# Fitting an antibody to the helices of an Hpt domain

A phenylalanine stands on one helix of this site, beside an isoleucine and amid several glutamates. The target is an Hpt domain-containing protein from an unclassified Anaerocolumna, and the binder is an antibody Fv. All structures and outcomes here are model predictions, untested by experiment.

Target sequence: MDEIIVDIYSFRKDAGLDYDTLKELYFIFAEEIIQEKNEINTYLEQNKAEELLPVVHKMKGIASSYRTPVILEIAVGLESKLKNKDFDTLEPVINQLNKAIAQVADAIALYFQN

Starting binder: VH: EVKLEESGGGLVQPGGSMKLSCAASGFNLSLFRMDWVRQSPEKGLEWVAEIGYKKRDYAIHYAESVKGRFTVSRDDSKSSVYLQMNSLRAEDTGIYYCSGIRSRYWGQGTLVTVSA VL: QVVLTQSPGIMSASPGEKVTITCSASSSVSLMYWFQQKPGTSPKLWIYSASNLISGVPARFRGSGSGTSYSLTISRMEAEDAATYYCQQAFDYPYTFGGGTKLEIK

Here is the predicted structure of the unmutated complex.
Amino acid sequence: MDEIIVDIYSFRKDAGLDYDTLKELYFIFAEEIIQEKNEINTYLEQNKAEELLPVVHKMKGIASSYRTPVILEIAVGLESKLKNKDFDTLEPVINQLNKAIAQVADAIALYFQN
Amino acid sequence: EVKLEESGGGLVQPGGSMKLSCAASGFNLSLFRMDWVRQSPEKGLEWVAEIGYKKRDYAIHYAESVKGRFTVSRDDSKSSVYLQMNSLRAEDTGIYYCSGIRSRYWGQGTLVTVSA
Amino acid sequence: QVVLTQSPGIMSASPGEKVTITCSASSSVSLMYWFQQKPGTSPKLWIYSASNLISGVPARFRGSGSGTSYSLTISRMEAEDAATYYCQQAFDYPYTFGGGTKLEIK
Repeated sequence: MDEIIVDIYSFRKDAGLDYDTLKELYFIFAEEIIQEKNEINTYLEQNKAEELLPVVHKMKGIASSYRTPVILEIAVGLESKLKNKDFDTLEPVINQLNKAIAQVADAIALYFQN
Repeated sequence: EVKLEESGGGLVQPGGSMKLSCAASGFNLSLFRMDWVRQSPEKGLEWVAEIGYKKRDYAIHYAESVKGRFTVSRDDSKSSVYLQMNSLRAEDTGIYYCSGIRSRYWGQGTLVTVSA
Repeated sequence: QVVLTQSPGIMSASPGEKVTITCSASSSVSLMYWFQQKPGTSPKLWIYSASNLISGVPARFRGSGSGTSYSLTISRMEAEDAATYYCQQAFDYPYTFGGGTKLEIK
């Protein structure tokens, strides 16, 4: 039951983009998701868990759009915790998110090496 | 080949209205957020509005200078994005571009002149 | 709202000279984008995420910076590099552009 890390092939087919445009788009996506991760970690460090929901909601939308199910699934879970004000259990989930983002960034880099 | 083409610009009096269109081809518009950006000699490049797509809940954002006067919309079945501009002012004069795929592609622009 | 201040507003450079254009943000921004625009044409995305060149951009271009301070550098000016360059932040709404730097060839 291995998760697809990022489904770039499917996205390329659906979007109708050439290889070079797709590469640039995914590198921009990777930088954006890393920045959203940094924003999440900053809010957590500042004990501002209530500010996380808009950022996590944005991340969920982007992860869905770029076919990154591992990030999407974690973001959905994190969003649920935030909506239920379950703030005491966020750090393990955010640690999972950080790892998933690194995995996706690596997968994107590897895909476009070939 | 990705192509964006704006249309609908022209001369309009202050207080008037105008609707701009952006026709997209060569890619599936329904997967991308799209932006309107304008350019004038006085202010240079100025972001105007963004409209999201289905997976972003069609989220819409406006620059403060146009909020309440401009409405962005899309029709993915026609591969088009629109900007309805109402209560136009002289400072709205400029070239209006549509831009997409993370600003990788821009149309040629359409000139809007707001003058008495 | 984040104000981006570009410097200089206009400059000239001889072929082969190193050119540096700066973009200063009123508050910390995460990522900076650079556009090149030649007269009569629309802007072209040139550098994304502060330092990554768009495919087809000559290797003599370099982007750098973080936080509030960003720059675009051309290691050896060429005539085709004469254009206006804009920085942009497109992470926090409203998106904002710098005022532009017009780069002319001597």

H: and L: mark the binder's heavy and light chains, each numbered sequentially; unprefixed residues belong to the target. Each trial is compared with the parent sequence, the best design so far.

## CDR-H1 and the light-chain framework

Trial 1. If H:N28→D/L:Y48→R were the only difference from the parent sequence, would predicted binding remain the same?

Result: No, it would fall sharply. In the parent, H:N28 of CDR-H1 hydrogen-bonds to the backbone of D14 and A15, while framework residue L:Y48 rests against F27 and I28. The variant cannot be placed reliably. An acid near D14 or a charge on that hydrophobic pair could be responsible.

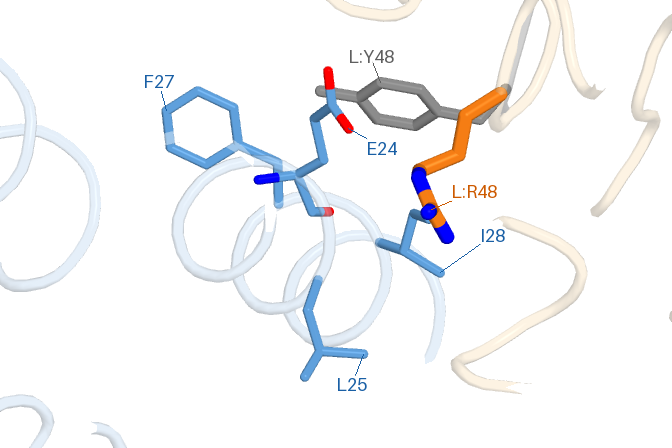
L:Y48→R overlaid on the parent's pose near E24, F27 and I28, with the old side chain gray, the new one orange and target residues blue. Throughout, dashed lines are the polar contacts of just the one model drawn; the description keeps to bonds found in a majority of the models.

Trial 2. Where does the H:F32→W variant land relative to the parent sequence?

Result: Far below it in predicted binding. The CDR-H1 phenylalanine nestles among F11, A15, L17 and L25. Tryptophan yields no dependable pose, perhaps because this hydrophobic patch demands a particular shape.

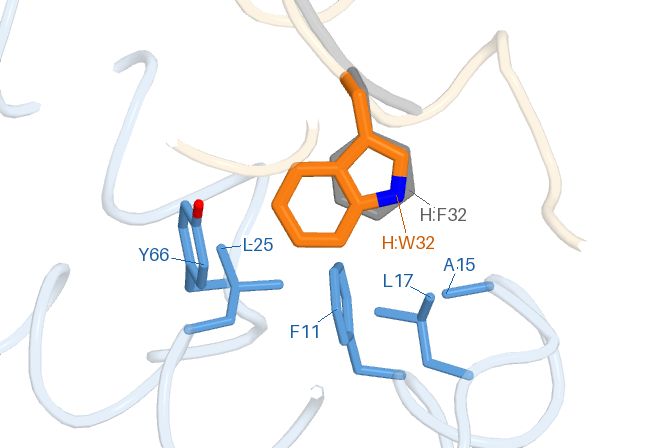
H:F32→W overlaid on the parent's pose near F11, A15, L17 and L25.

## The loops around I28 and E32

Trial 3. Is H:R102→N/L:N52→K predicted to strengthen or weaken binding?

Result: Predicted to strengthen it, and both replacements enter the parent sequence. In CDR-H3, asparagine keeps arginine's contact with L25 and I28 but gives up its salt bridge to E32 and hydrogen bond to Y66. In CDR-L2, lysine lies against F27, where asparagine only grazed E31. L:S55 also gains a hydrogen bond to D20. Neither replacement can be credited separately.

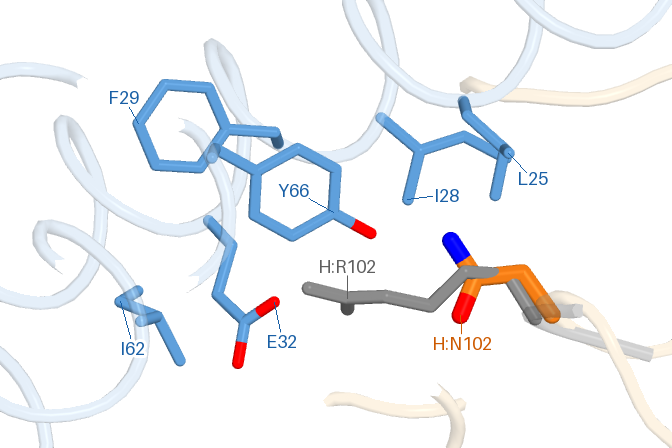
H:R102→N with L25, I28, E32 and Y66.

Trial 4. What is the computed verdict on L:L31→K: tighter, looser or the same binding?

Result: About the same, so the parent stays. This CDR-L1 side chain trades contact with E31 for contact with E32. Lysine forms no salt bridge despite its acidic neighbours.

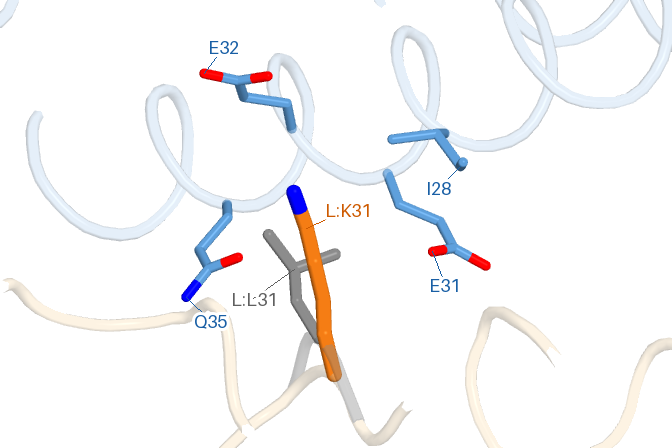
L:L31→K with E31, E32 and Q35.

Trial 5. What is the expected affinity change for H:N102→S?

Result: A decrease. Serine still touches I28 but no longer L25, suggesting that it is too short here. Hydrogen bonds to S64 and D20 also disappear elsewhere, despite added light-chain packing.

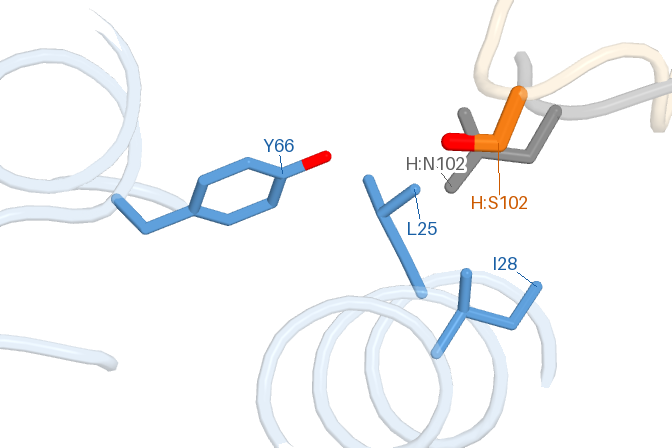
H:N102→S with L25, I28 and Y66.

## From H57 to the E24 helix

Trial 6. Is H:D57→T/L:S55→A predicted to be favourable for binding?

Result: No, strongly unfavourable. In the parent, H:D57 of CDR-H2 hydrogen-bonds to H57, and L:S55 of CDR-L2 to D20 and, through backbone, E24. Alanine removes a hydroxyl and threonine a charge, but with no trustworthy pose the cause is unresolved.

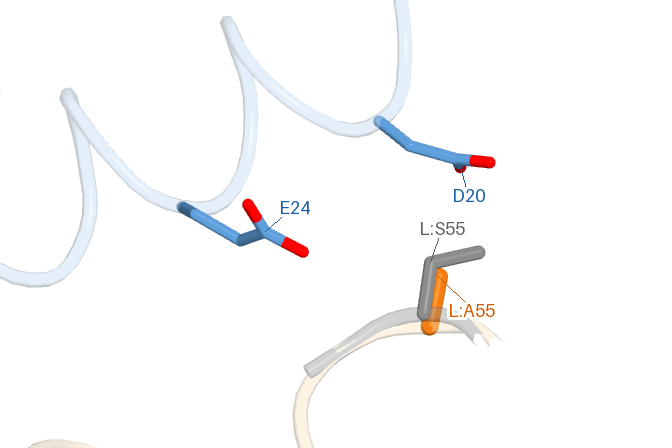
L:S55→A overlaid on the parent's pose near D20 and E24.

Trial 7. With H:R104→K as the only change, would predicted binding remain the same?

Result: No, it would decrease. This CDR-H3 position keeps its salt bridge to E24 and adds contact with T21, so the charge pairing does not explain the drop. Losses elsewhere may contribute, including the contact of H:I101 with L17.

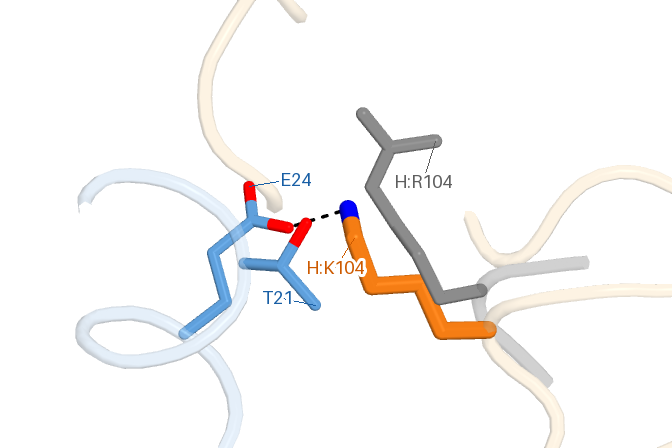
H:R104→K with T21 and E24.

Trial 8. Where does H:R56→Y/L:Y48→N land relative to the parent sequence?

Result: Far below it in modelled binding, with no credible pose. In the parent, H:R56 of CDR-H2 lies along K58, G61 and I62, and L:Y48 covers E24, F27 and I28. Tyrosine would remove a like-charge encounter with K58, but any benefit is hidden by the paired change.

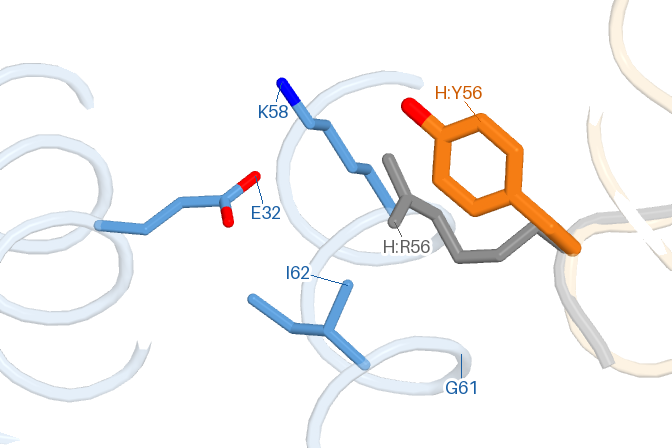
H:R56→Y overlaid on the parent's pose near K58, G61 and I62.

Trial 9. Is H:I101→M predicted to strengthen or weaken binding?

Result: Predicted to weaken it greatly. The CDR-H3 isoleucine sits against L17 and L25, whereas the methionine variant has no reliable placement. Both are hydrophobic, so the compact, branched shape probably matters.

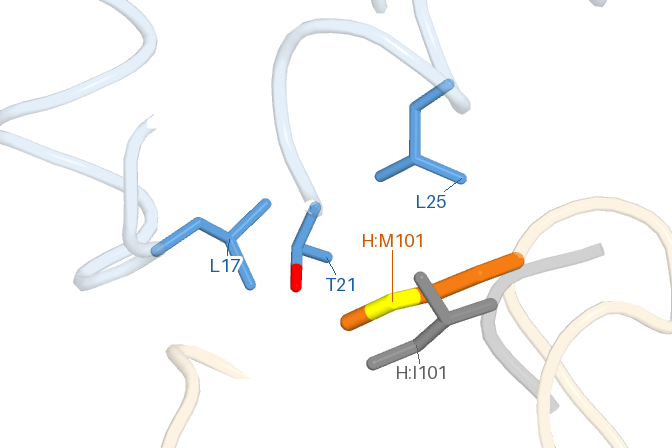
H:I101→M with L17, T21 and L25.

Trial 10. What is the computed verdict on L:Y48→N alone: tighter, looser or the same?

Result: Much looser, and the pose is uncertain. A small amide presumably cannot replace the ring's broad contact with F27 and I28. This replacement alone could account for trial 8.

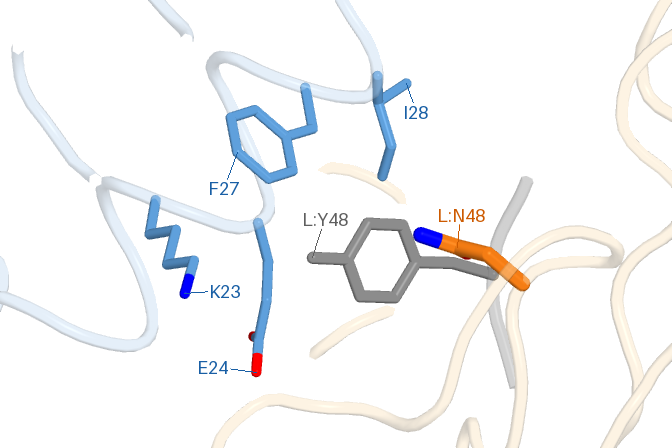
L:Y48→N overlaid on the parent's pose near E24, F27 and I28.

## CDR-L3 and CDR-H3

Trial 11. What is the expected affinity change for H:N102→S/L:F91→Y?

Result: A decrease. In CDR-L3, phenylalanine touches Q35, while tyrosine hydrogen-bonds to E36, E39 and, through backbone, K58. Serine again loses L25, and CDR-H2 loses hydrogen bonds to S64 and H57. The tyrosine's new bonds do not rescue the serine variant.

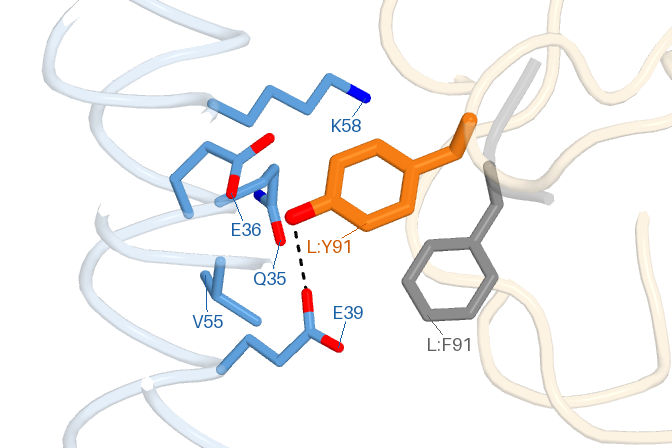
L:F91→Y with Q35, E36, E39 and K58, the old binder overlaid on the new pose.

Trial 12. Is H:R104→L predicted to be favourable for binding?

Result: Yes, strongly favourable, and it joins the parent sequence. Leucine gives up the E24 salt bridge and instead fits against E24, L25 and I28. H:N102 gains a hydrogen bond to Y66, although those to S64 and H57 are lost. Since lysine kept the bridge and fared worse, hydrophobic packing appears more valuable here than charge.

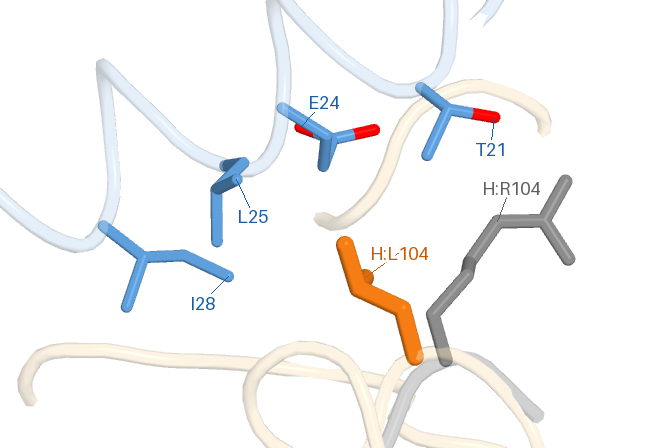
H:R104→L with T21, E24, L25 and I28.

## The first loop of each chain

Trial 13. If H:N28→L were the only difference, would predicted binding remain the same?

Result: Yes, roughly, and the parent is kept. Leucine loses the hydrogen bond to D14's backbone but lies against D14 and A15 and retains the backbone bond to A15. The amide seems dispensable.

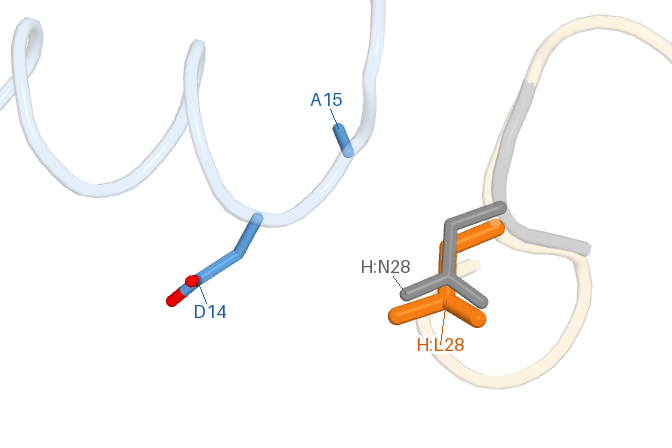
H:N28→L with D14 and A15.

Trial 14. Where does L:S30→N land relative to the parent sequence?

Result: On par in predicted binding, so it is not adopted. The CDR-L1 serine hydrogen-bonds to Q35, which asparagine merely brushes. That bond appears to contribute little.

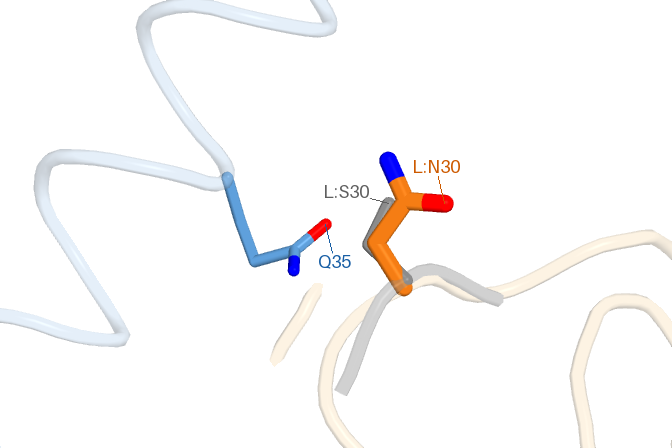
L:S30→N with Q35.

Trial 15. Is H:F32→P predicted to strengthen or weaken binding?

Result: Predicted to weaken it severely, with no dependable pose. Proline lacks the ring's reach toward F11, A15, L17 and L25 and may distort the loop. Together with tryptophan, it points to a narrow shape requirement.

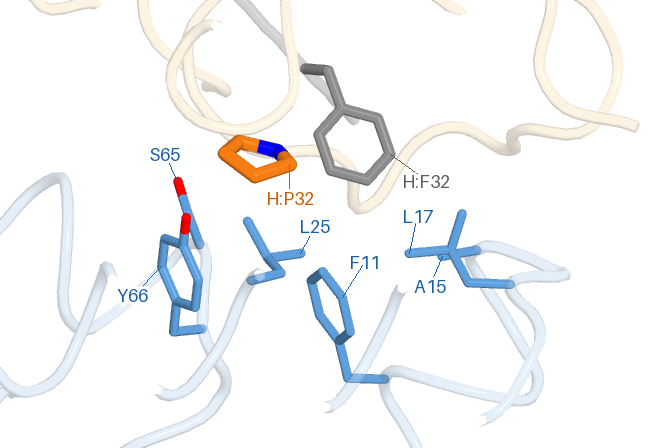
H:F32→P with F11, A15, L17 and L25.

## The aromatic residues of the binder

Trial 16. What is the computed verdict on H:F32→L/L:Y48→N: tighter, looser or the same?

Result: Much looser. Leucine only skims F11 and L25, losing A15 and L17. Asparagine keeps I28 but loses F27 and E31. Both patches are less well covered, though L:Y48→N was already damaging alone, so leucine's share is unknown.

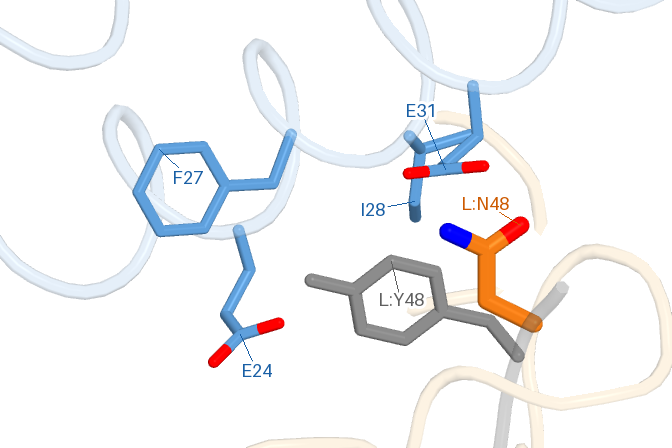
L:Y48→N with F27, I28 and E31.

Trial 17. What is the expected affinity change for H:Y53→N?

Result: An increase, and the replacement is kept. In CDR-H2, asparagine preserves the hydrogen bond to S65 without the ring's packing. H:K55 now touches S65 and is no longer close to the like-charged R67, while H:R33 gains a salt bridge to E32. The smaller side chain may let its neighbours settle better.

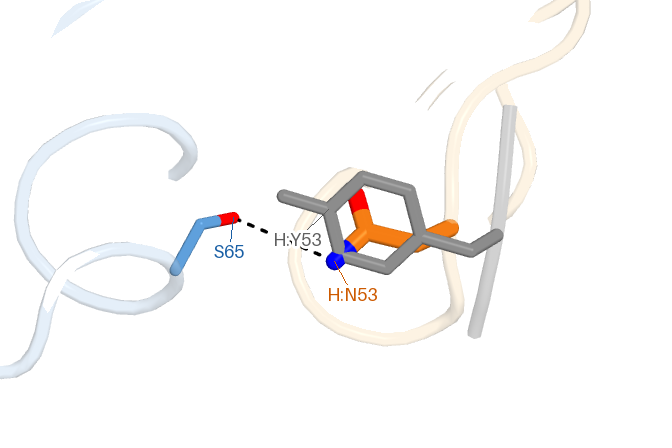
H:Y53→N with S65.

## What this target wants

The best design carries H:Y53→N/H:R102→N/H:R104→L/L:N52→K. It is predicted to bind far better than the start, with a confidently modelled interface.

Final binder: VH: EVKLEESGGGLVQPGGSMKLSCAASGFNLSLFRMDWVRQSPEKGLEWVAEIGNKKRDYAIHYAESVKGRFTVSRDDSKSSVYLQMNSLRAEDTGIYYCSGINSLYWGQGTLVTVSA VL: QVVLTQSPGIMSASPGEKVTITCSASSSVSLMYWFQQKPGTSPKLWIYSASKLISGVPARFRGSGSGTSYSLTISRMEAEDAATYYCQQAFDYPYTFGGGTKLEIK

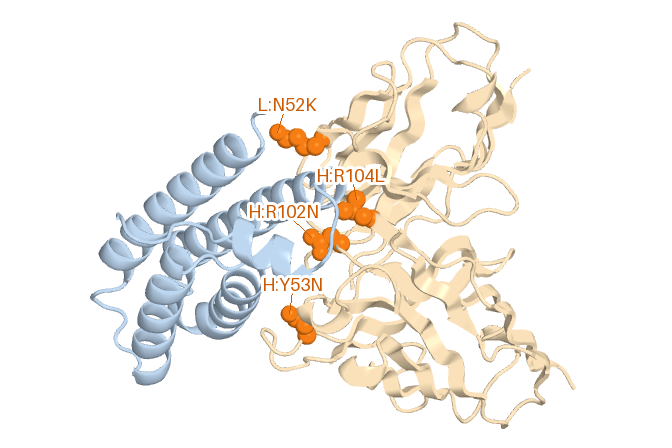
The final complex, target pale blue and binder pale orange, with side chains that differ from the start as orange spheres.

The predictions favour well-fitted hydrophobic contact at the core: phenylalanine at H:32 against F11, A15 and L25, isoleucine at H:101 against L17 and L25, leucine at H:104 against L25 and I28, and tyrosine at L:48 over F27 and I28. Beside that core they favour asparagine at H:102, reaching L25, I28 and Y66, and at H:53, bonding to S65. H:28, L:30 and L:31 tolerate the replacements tried singly.

They argue against reshaping H:32 or H:101, removing the ring at L:48, or shortening H:102 to serine. Nor do the target's many glutamates make positive charge a safe choice: at H:104, packing is predicted to serve better than a salt bridge.